A leucine in a helix, close to a strand that offers its backbone for hydrogen bonding, is the landmark of this site on small ribosomal subunit protein eS24 from a Candidatus Bathyarchaeota archaeon. The binder was a nanobody, numbered here sequentially along its chain. All structures and binding effects below were computed, and none was measured.

Target: MKFEVKIMDTKRNDLLRRNEVFFIVSHNGPTPSRIEIREKLANLLRIDVDRVYIVRMKTMTGARNTKGEAHIYDSPEQAKAIEPKHIIARNTPQKEEGEK

Starting nanobody: QVQLQESGGGLVQPGGSLRLSCAASGLTSGNDLWSWYRQAPGKERELVATTNSGGDIIQYADSVKGRFTISRDNAKNTVSLQMNSLKPEDTAVYYCNLLVFDSYGAPMYWGQGTQVTVSS

Predicted starting complex, target first:
Amino acid sequence: MKFEVKIMDTKRNDLLRRNEVFFIVSHNGPTPSRIEIREKLANLLRIDVDRVYIVRMKTMTGARNTKGEAHIYDSPEQAKAIEPKHIIARNTPQKEEGEK
Amino acid sequence: QVQLQESGGGLVQPGGSLRLSCAASGLTSGNDLWSWYRQAPGKERELVATTNSGGDIIQYADSVKGRFTISRDNAKNTVSLQMNSLKPEDTAVYYCNLLVFDSYGAPMYWGQGTQVTVSS
Repeated sequence: MKFEVKIMDTKRNDLLRRNEVFFIVSHNGPTPSRIEIREKLANLLRIDVDRVYIVRMKTMTGARNTKGEAHIYDSPEQAKAIEPKHIIARNTPQKEEGEK
Repeated sequence: QVQLQESGGGLVQPGGSLRLSCAASGLTSGNDLWSWYRQAPGKERELVATTNSGGDIIQYADSVKGRFTISRDNAKNTVSLQMNSLKPEDTAVYYCNLLVFDSYGAPMYWGQGTQVTVSS
């Protein structure tokens, strides 16, 4: 089932050299995986997916919408230096993340 | 250094139209995201419309969908916002925003803002 990602706001964090993107996902079926949303955002912005990390997701009760926040780093190296390891792991394609 | 200049704001009656324009100077990247934001007094800034360099991504806030049209002129490095069927709720300062993706990061630029007032 298709889903749509809509950017709601983008904020720049110059100290951490990243953009903080706030988005809503509209979906008819189950909430899309973090990996699917990450890839959709990277494609939407035409950037390297290794710069993109989904850090928060919350499905809204009674609506087929999920609110989220992504960190988009200036480089993959900056992401690895700053983003917590458990967030990196949840954004790395693996069978348990991609098989929900 | 990229600089953004907005124009086209003003006072208009409900139901009227305005066309905002934003021109970029110093832009060298072909991979960018243009947005219009607005901020009314006492409210948080909200994203109104967004388009990318290829024009294949166009998104609108629900409150303006069907009334506003974002468009881009790549030859002039200009983005426009056609605002039709204006309502008092559209009164705000409108800001042009440009996010440029390059090999060194994703610098973000803001214009100075242009006032739009919808009033009888």

The nanobody's framework and CDR2 lay along the target strand around Ile7, CDR1 met Leu45 and Arg46, and CDR3 reached from Leu45 across to Arg12, Arg51 and Asp74. Each step mutated the current lead, initially the starting design, and was compared with it.

## Step 1: Phe101 and Met108

Phe101 went to Tyr and Met108 to Gln. These CDR3 residues had rested against the target's Leu45 and Ile47, and Thr10 and Arg12, respectively. Incorporating both was predicted to reduce affinity, and no reliable pose emerged. Each added polarity to a packing contact, so either could have been responsible.

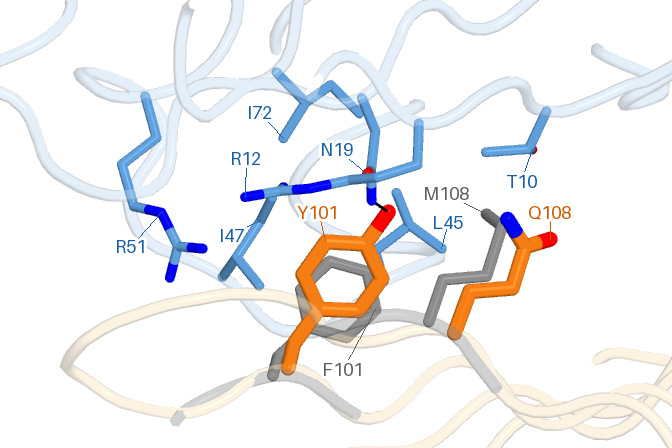
Phe101 to Tyr and Met108 to Gln near Thr10, Arg12, Leu45 and Ile47, with old side chains gray, new ones orange and target residues blue. Dashes in these pictures mark polar contacts in a single prediction; only those that persist from model to model count as bonds in the text.

## Step 2: Phe101 and Asp102

Phe101 went to Asn, along with Asp102 to Asn; the aspartate had only grazed the target's Arg51. Owing to the pair, the modelled complex weakened. Its geometry was uncertain, but losing either the ring or a negative charge near arginine could have hurt.

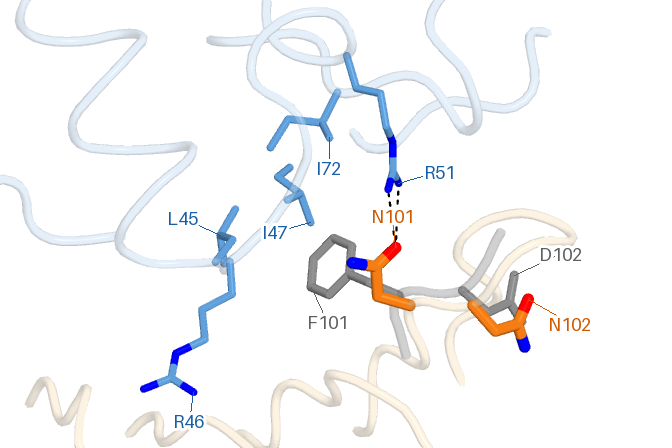
Phe101 to Asn and Asp102 to Asn near Leu45, Ile47 and Arg51.

## Step 3: Phe101

Phe101 to Ser changed only the residue covering the target's Leu45 and Ile47. Following this mutation, the nanobody was predicted to bind much more weakly, with no dependable placement. A small polar side chain probably left that greasy patch uncovered.

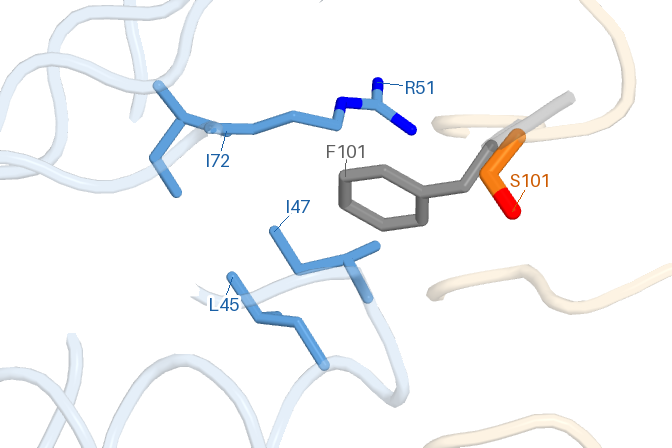
Phe101 to Ser, overlaid on the earlier pose, near Leu45 and Ile47.

## Step 4: Leu33

Leu33 to Ile altered a CDR1 contact with the target's Leu45. With isoleucine, the predicted hold loosened sharply and the pose became uncertain. The two are equally large and similarly hydrophobic, so shape presumably mattered: isoleucine branches closer to the backbone.

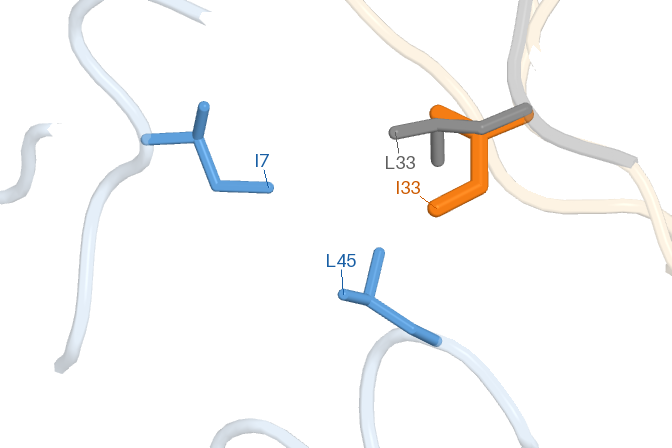
Leu33 to Ile, overlaid on the earlier pose, near Ile7 and Leu45.

## Step 5: Leu33 and Gly54

Leu33 went to Gly and Gly54 to Ser, the latter in CDR2 at the fringe of the target's Arg46. Incorporating them was predicted to cut affinity heavily, leaving no trustworthy model. Removing the side chain that met Leu45 was a plausible cause, though not an isolated one.

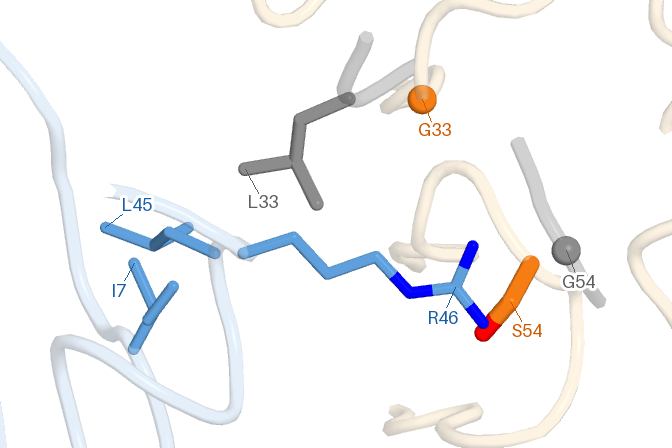
Leu33 to Gly and Gly54 to Ser, overlaid on the earlier pose, near Ile7, Leu45 and Arg46.

## Step 6: Gly54 and Tyr104

Gly54 went to Asn and Tyr104 to Phe. They had merely brushed the target's Arg46 and Asp74, respectively. Owing to these mutations, the computed complex weakened greatly and had no clear pose. Such light contacts did not explain the loss; loop shape may have mattered.

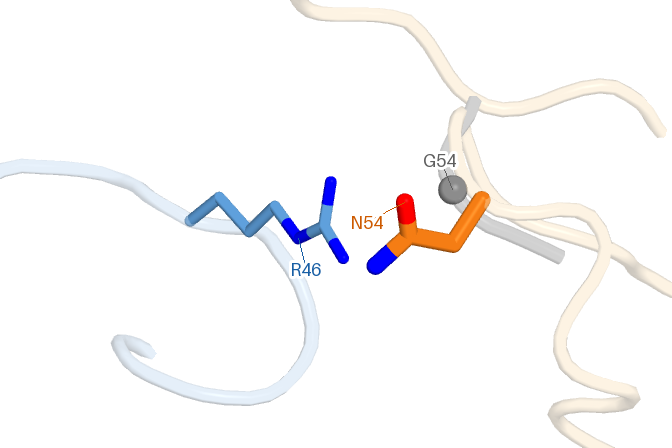
Gly54 to Asn, overlaid on the earlier pose, near Arg46.

## Step 7: Gln59 and Gly105

Gln59 went to Trp and Gly105 to Gln. Gln59 had hydrogen-bonded to the target backbone at Val5 and Ile7 and leaned on Lys6, while Gly105's backbone bonded to Arg51. Following the pair, predicted binding was weaker and the placement unresolved. Either larger side chain might have crowded a close backbone contact.

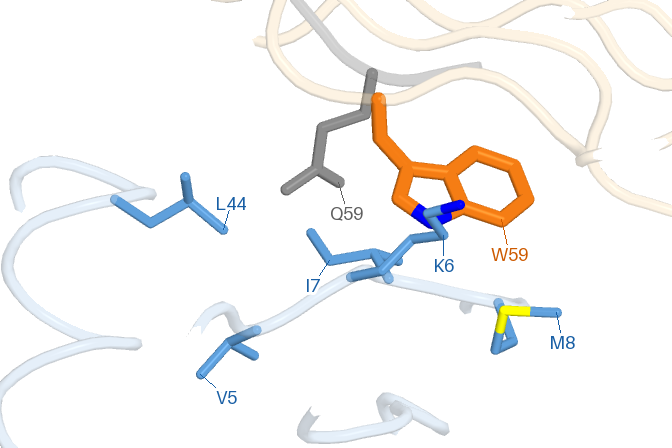
Gln59 to Trp, overlaid on the earlier pose, near Val5, Lys6 and Ile7.

## Step 8: Gln59

Gln59 to Thr shortened the same strand-facing residue. With it, the predicted hold was essentially unchanged, so the starting design remained the current lead.

Thr59 kept the Ile7 hydrogen bond and packed against Lys6 and Ile7, but let go of Val5. The nanobody's Leu33 shifted from Leu45 to Ile7, its Tyr37 traded packing on Asp9 for a hydrogen bond, and its Gly105 gained a backbone bond to Asp74. Its Asp56 lost a salt bridge to Arg46. Gains and losses apparently cancelled.

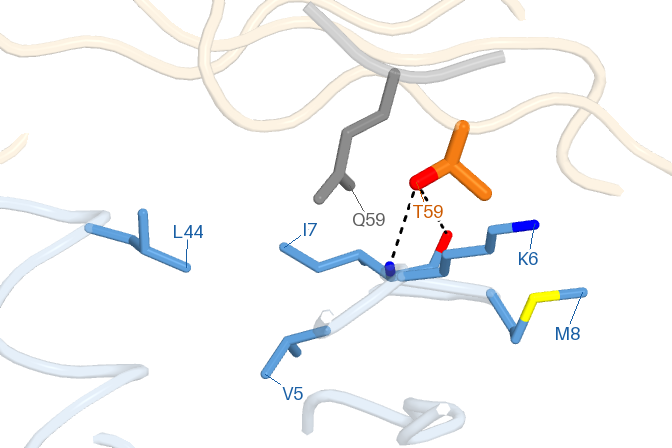
Gln59 to Thr near Val5, Lys6 and Ile7.

## Step 9: Gly54 and Ala106

Gly54, beside the target's Arg46, went to His, and Ala106 to Trp. Ala106's backbone had hydrogen-bonded to the target's Arg12, Asn19 and Asp74. Incorporating both was predicted to reduce affinity severely, with no credible pose. An indole may not have fitted where the backbone approached so closely, though His54 could also have contributed.

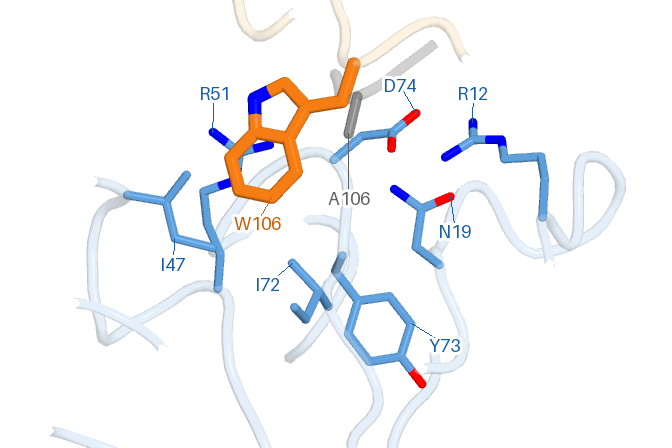
Ala106 to Trp, overlaid on the earlier pose, near Arg12, Asn19 and Asp74.

## Step 10: Asn52 and Ala106

Asn52, in marginal contact with the target's Leu44 and Arg46, went to Leu, and Ala106 again to Trp. Owing to this combination, the modelled complex weakened drastically and could not be placed reliably. The shared tryptophan was a suspect, leaving Leu52's own effect unknown.

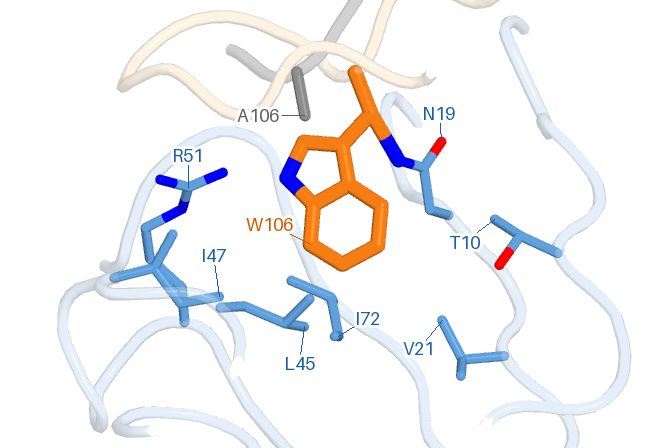
Ala106 to Trp near Asn19, Ile47 and Arg51.

## Step 11: Asp56 and Gly105

Asp56, salt-bridged to the target's Arg46, went to Tyr, and Gly105, bonded to Arg51, went to Arg. Following these mutations, much weaker binding was predicted, without a settled pose. Tyrosine cannot form the salt bridge, and the new arginine may have been repelled by the target's own arginines.

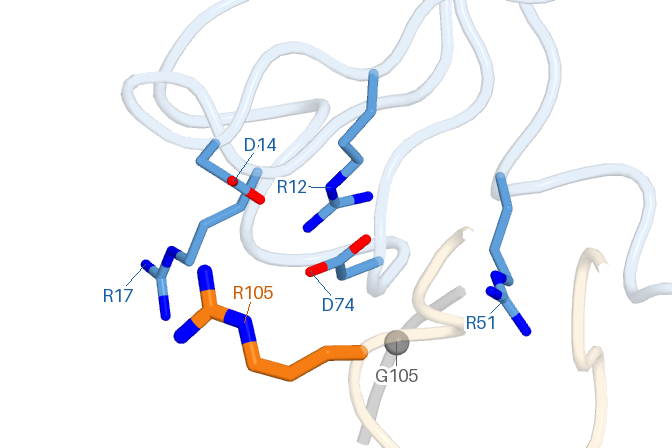
Gly105 to Arg, overlaid on the earlier pose, near Arg12, Arg51 and Asp74.

## Step 12: Leu33

Leu33 to Pro revisited the contact with the target's Leu45. With proline, the predicted hold loosened greatly and no convincing pose remained. Like isoleucine and glycine, it probably lacked leucine's reach, and it may also have distorted the backbone.

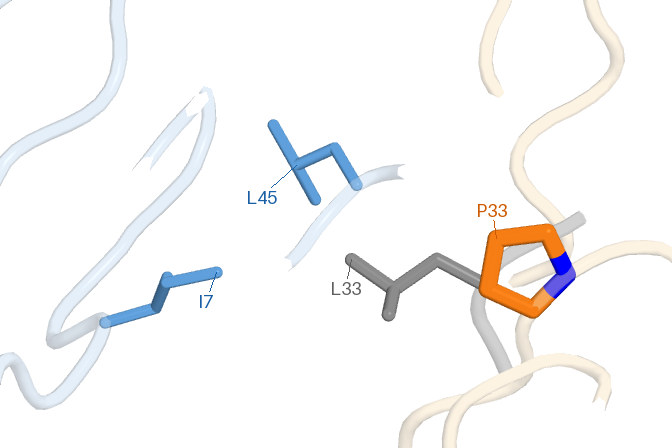
Leu33 to Pro, overlaid on the earlier pose, near Ile7 and Leu45.

## Step 13: Leu99

Leu99 to Glu changed a CDR3 residue that lightly touched the target's Thr10 and Asn19. Incorporating it was predicted to lower affinity steeply, and the pose was uncertain. The old contacts explained little, but partly burying an unpaired charge could have been costly.

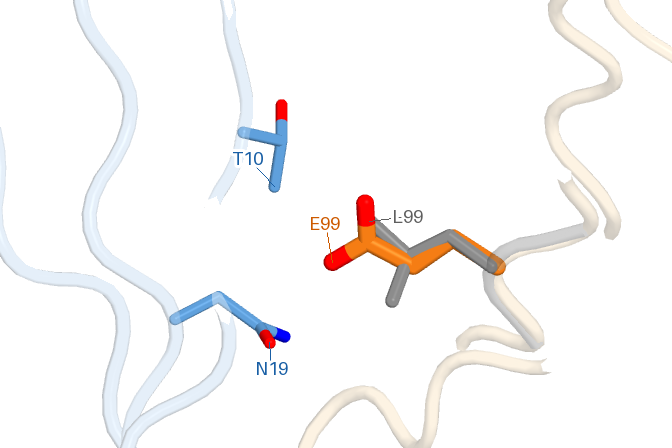
Leu99 to Glu, overlaid on the earlier pose, near Thr10 and Asn19.

## Step 14: Asn31 and Ala106

Asn31, which hydrogen-bonded to the target's Arg46 backbone, went to Glu, alongside Ala106 to Trp. Owing to the pair, the computed complex weakened, again without a dependable structure. Glutamate cannot donate a side-chain hydrogen bond as asparagine does. Trp106 had now accompanied losses with different partners, which suggested crowding without proving it.

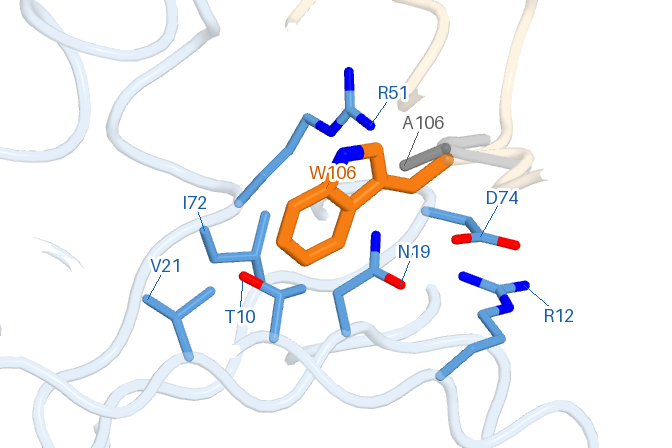
Ala106 to Trp, overlaid on the earlier pose, near Arg12, Asn19 and Asp74.

## Step 15: Ile57

Ile57 to Tyr replaced a CDR2 residue that sat against the target's Leu44. Following this mutation, the nanobody was predicted to bind far more strongly, and the variant became the current lead.

Tyr57 kept Leu44, added packing against Ile7 and hydrogen-bonded to the Ile7 backbone. The nanobody's Tyr37 gained a hydrogen bond to Asp9, while its Gln59 gave up those to Val5 and Ile7. Tyrosine likely suited the spot because its ring could span helix and strand while its hydroxyl satisfied the strand's backbone.

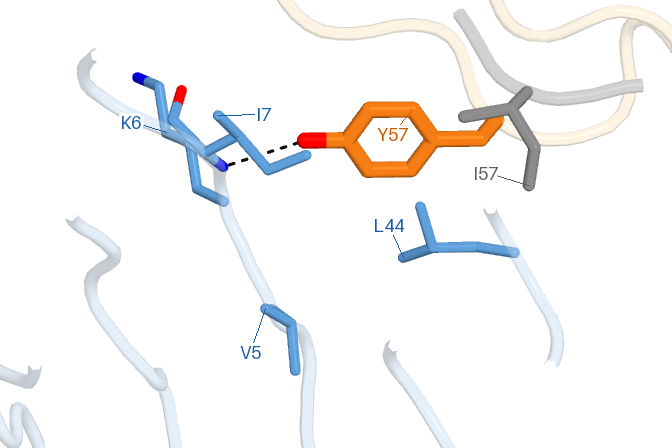
Ile57 to Tyr near Ile7 and Leu44.

## Step 16: Ser53 and Ala106

On the Tyr57 lead, Ser53 went to Asp and Ala106 to Ser. In that model, Ser53 hydrogen-bonded to the target's Arg46, and Ala106's backbone only to Asn19. With both mutations, the predicted hold tightened, and both were carried forward.

Ser106 bonded through its backbone to Arg12, Asn19 and Asp74, and also to Arg51, which the nanobody's Gly105 released. Asp53 made no lasting contact. A small hydroxyl plausibly suited this polar cluster, although neither mutation was tested alone.

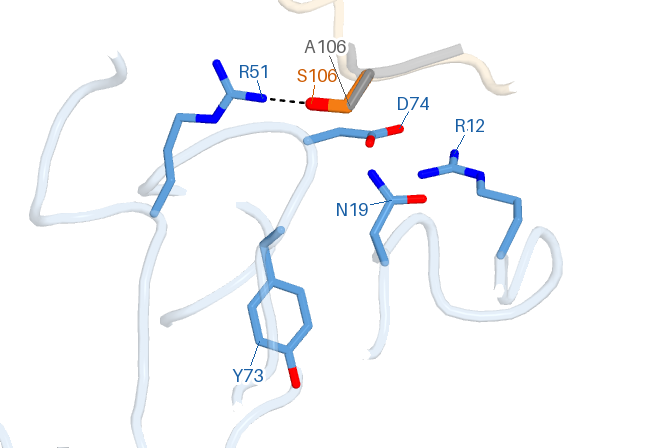
Ala106 to Ser near Arg12, Asn19, Arg51 and Asp74.

## Step 17: Met108

Met108 to Leu changed the residue lying across the target's Thr10 and Arg12. Incorporating it was predicted to reduce affinity greatly. Leu108 kept those partners and added Lys11, while the nanobody's Leu99 lost its packing on Asn19. The contacts hardly explained so large a drop; methionine's flexible, nonpolar chain may simply have fitted better.

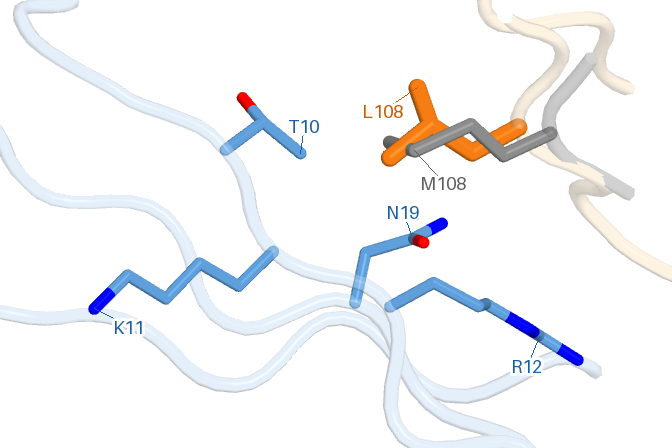
Met108 to Leu near Thr10, Lys11 and Arg12.

## Step 18: Phe101

Phe101 to Leu returned to the target's Leu45 and Ile47 patch. Owing to it, the modelled complex weakened. Leu101 still covered both, but the nanobody lost Leu99's contact with Asn19 and Ser106's bond to Asp74. The larger ring may have helped seat the rest of CDR3.

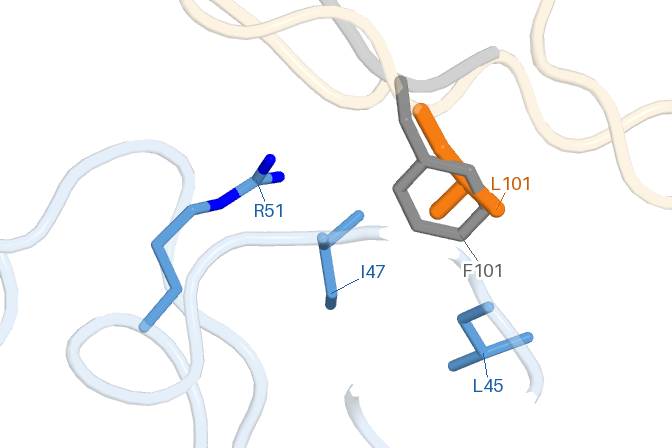
Phe101 to Leu near Leu45 and Ile47.

## Step 19: Phe101 and Asp102

Phe101 to Leu came with Asp102 to Ser; in the current lead, Asp102's backbone bonded to the target's Arg51. Following both, predicted binding was about as strong as before, and the lead stayed.

Both positions kept their contacts. The nanobody's Leu99 lost Asn19 and its Asn52 lost a bond to Leu44's backbone, but Ser106 retained Asp74. Ser102 thus seemed to offset the cost of Leu101, perhaps by letting the loop settle.

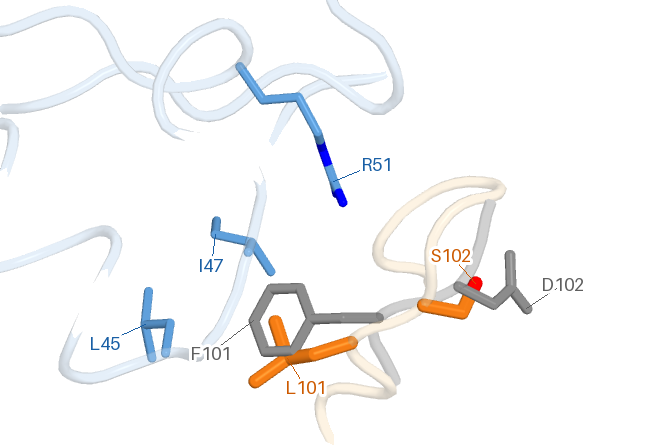
Phe101 to Leu and Asp102 to Ser near Leu45, Ile47 and Arg51.

## What the predictions favored

The best design came from step 16 and carried Ser53 to Asp, Ile57 to Tyr and Ala106 to Ser. It was predicted to bind far better than the start, with a confidently modelled interface.

Final nanobody: QVQLQESGGGLVQPGGSLRLSCAASGLTSGNDLWSWYRQAPGKERELVATTNDGGDYIQYADSVKGRFTISRDNAKNTVSLQMNSLKPEDTAVYYCNLLVFDSYGSPMYWGQGTQVTVSS

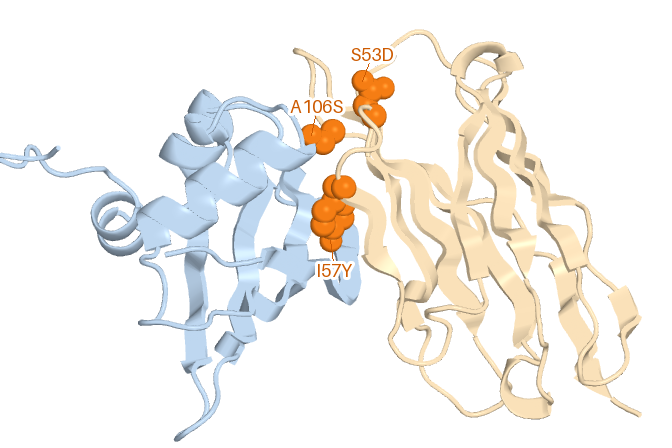
The final complex, with the target pale blue, the nanobody pale orange and the mutated side chains as orange spheres.

The predictions favored nonpolar cover for the target's Leu45 and Ile47, from leucine at binder position 33 and phenylalanine at 101, where leucine broke even only alongside Ser102. The clearest gain came from tyrosine at 57, joining the target's Leu44 to Ile7. Methionine at 108 suited Thr10 and Arg12, and a small residue at 106, serine in the best design, let the backbone reach Arg12, Asn19 and Asp74. The framework's Arg45 and Asp62, never varied, paired with the target's Asp9 and Lys6.

The predictions argued against polar residues at 101, a negative charge at 99, and even the conservative swaps tried at 33 and 108. Tryptophan at 106 and replacements for the glycines at 54 and 105 also looked best avoided, though these were tested only in pairs.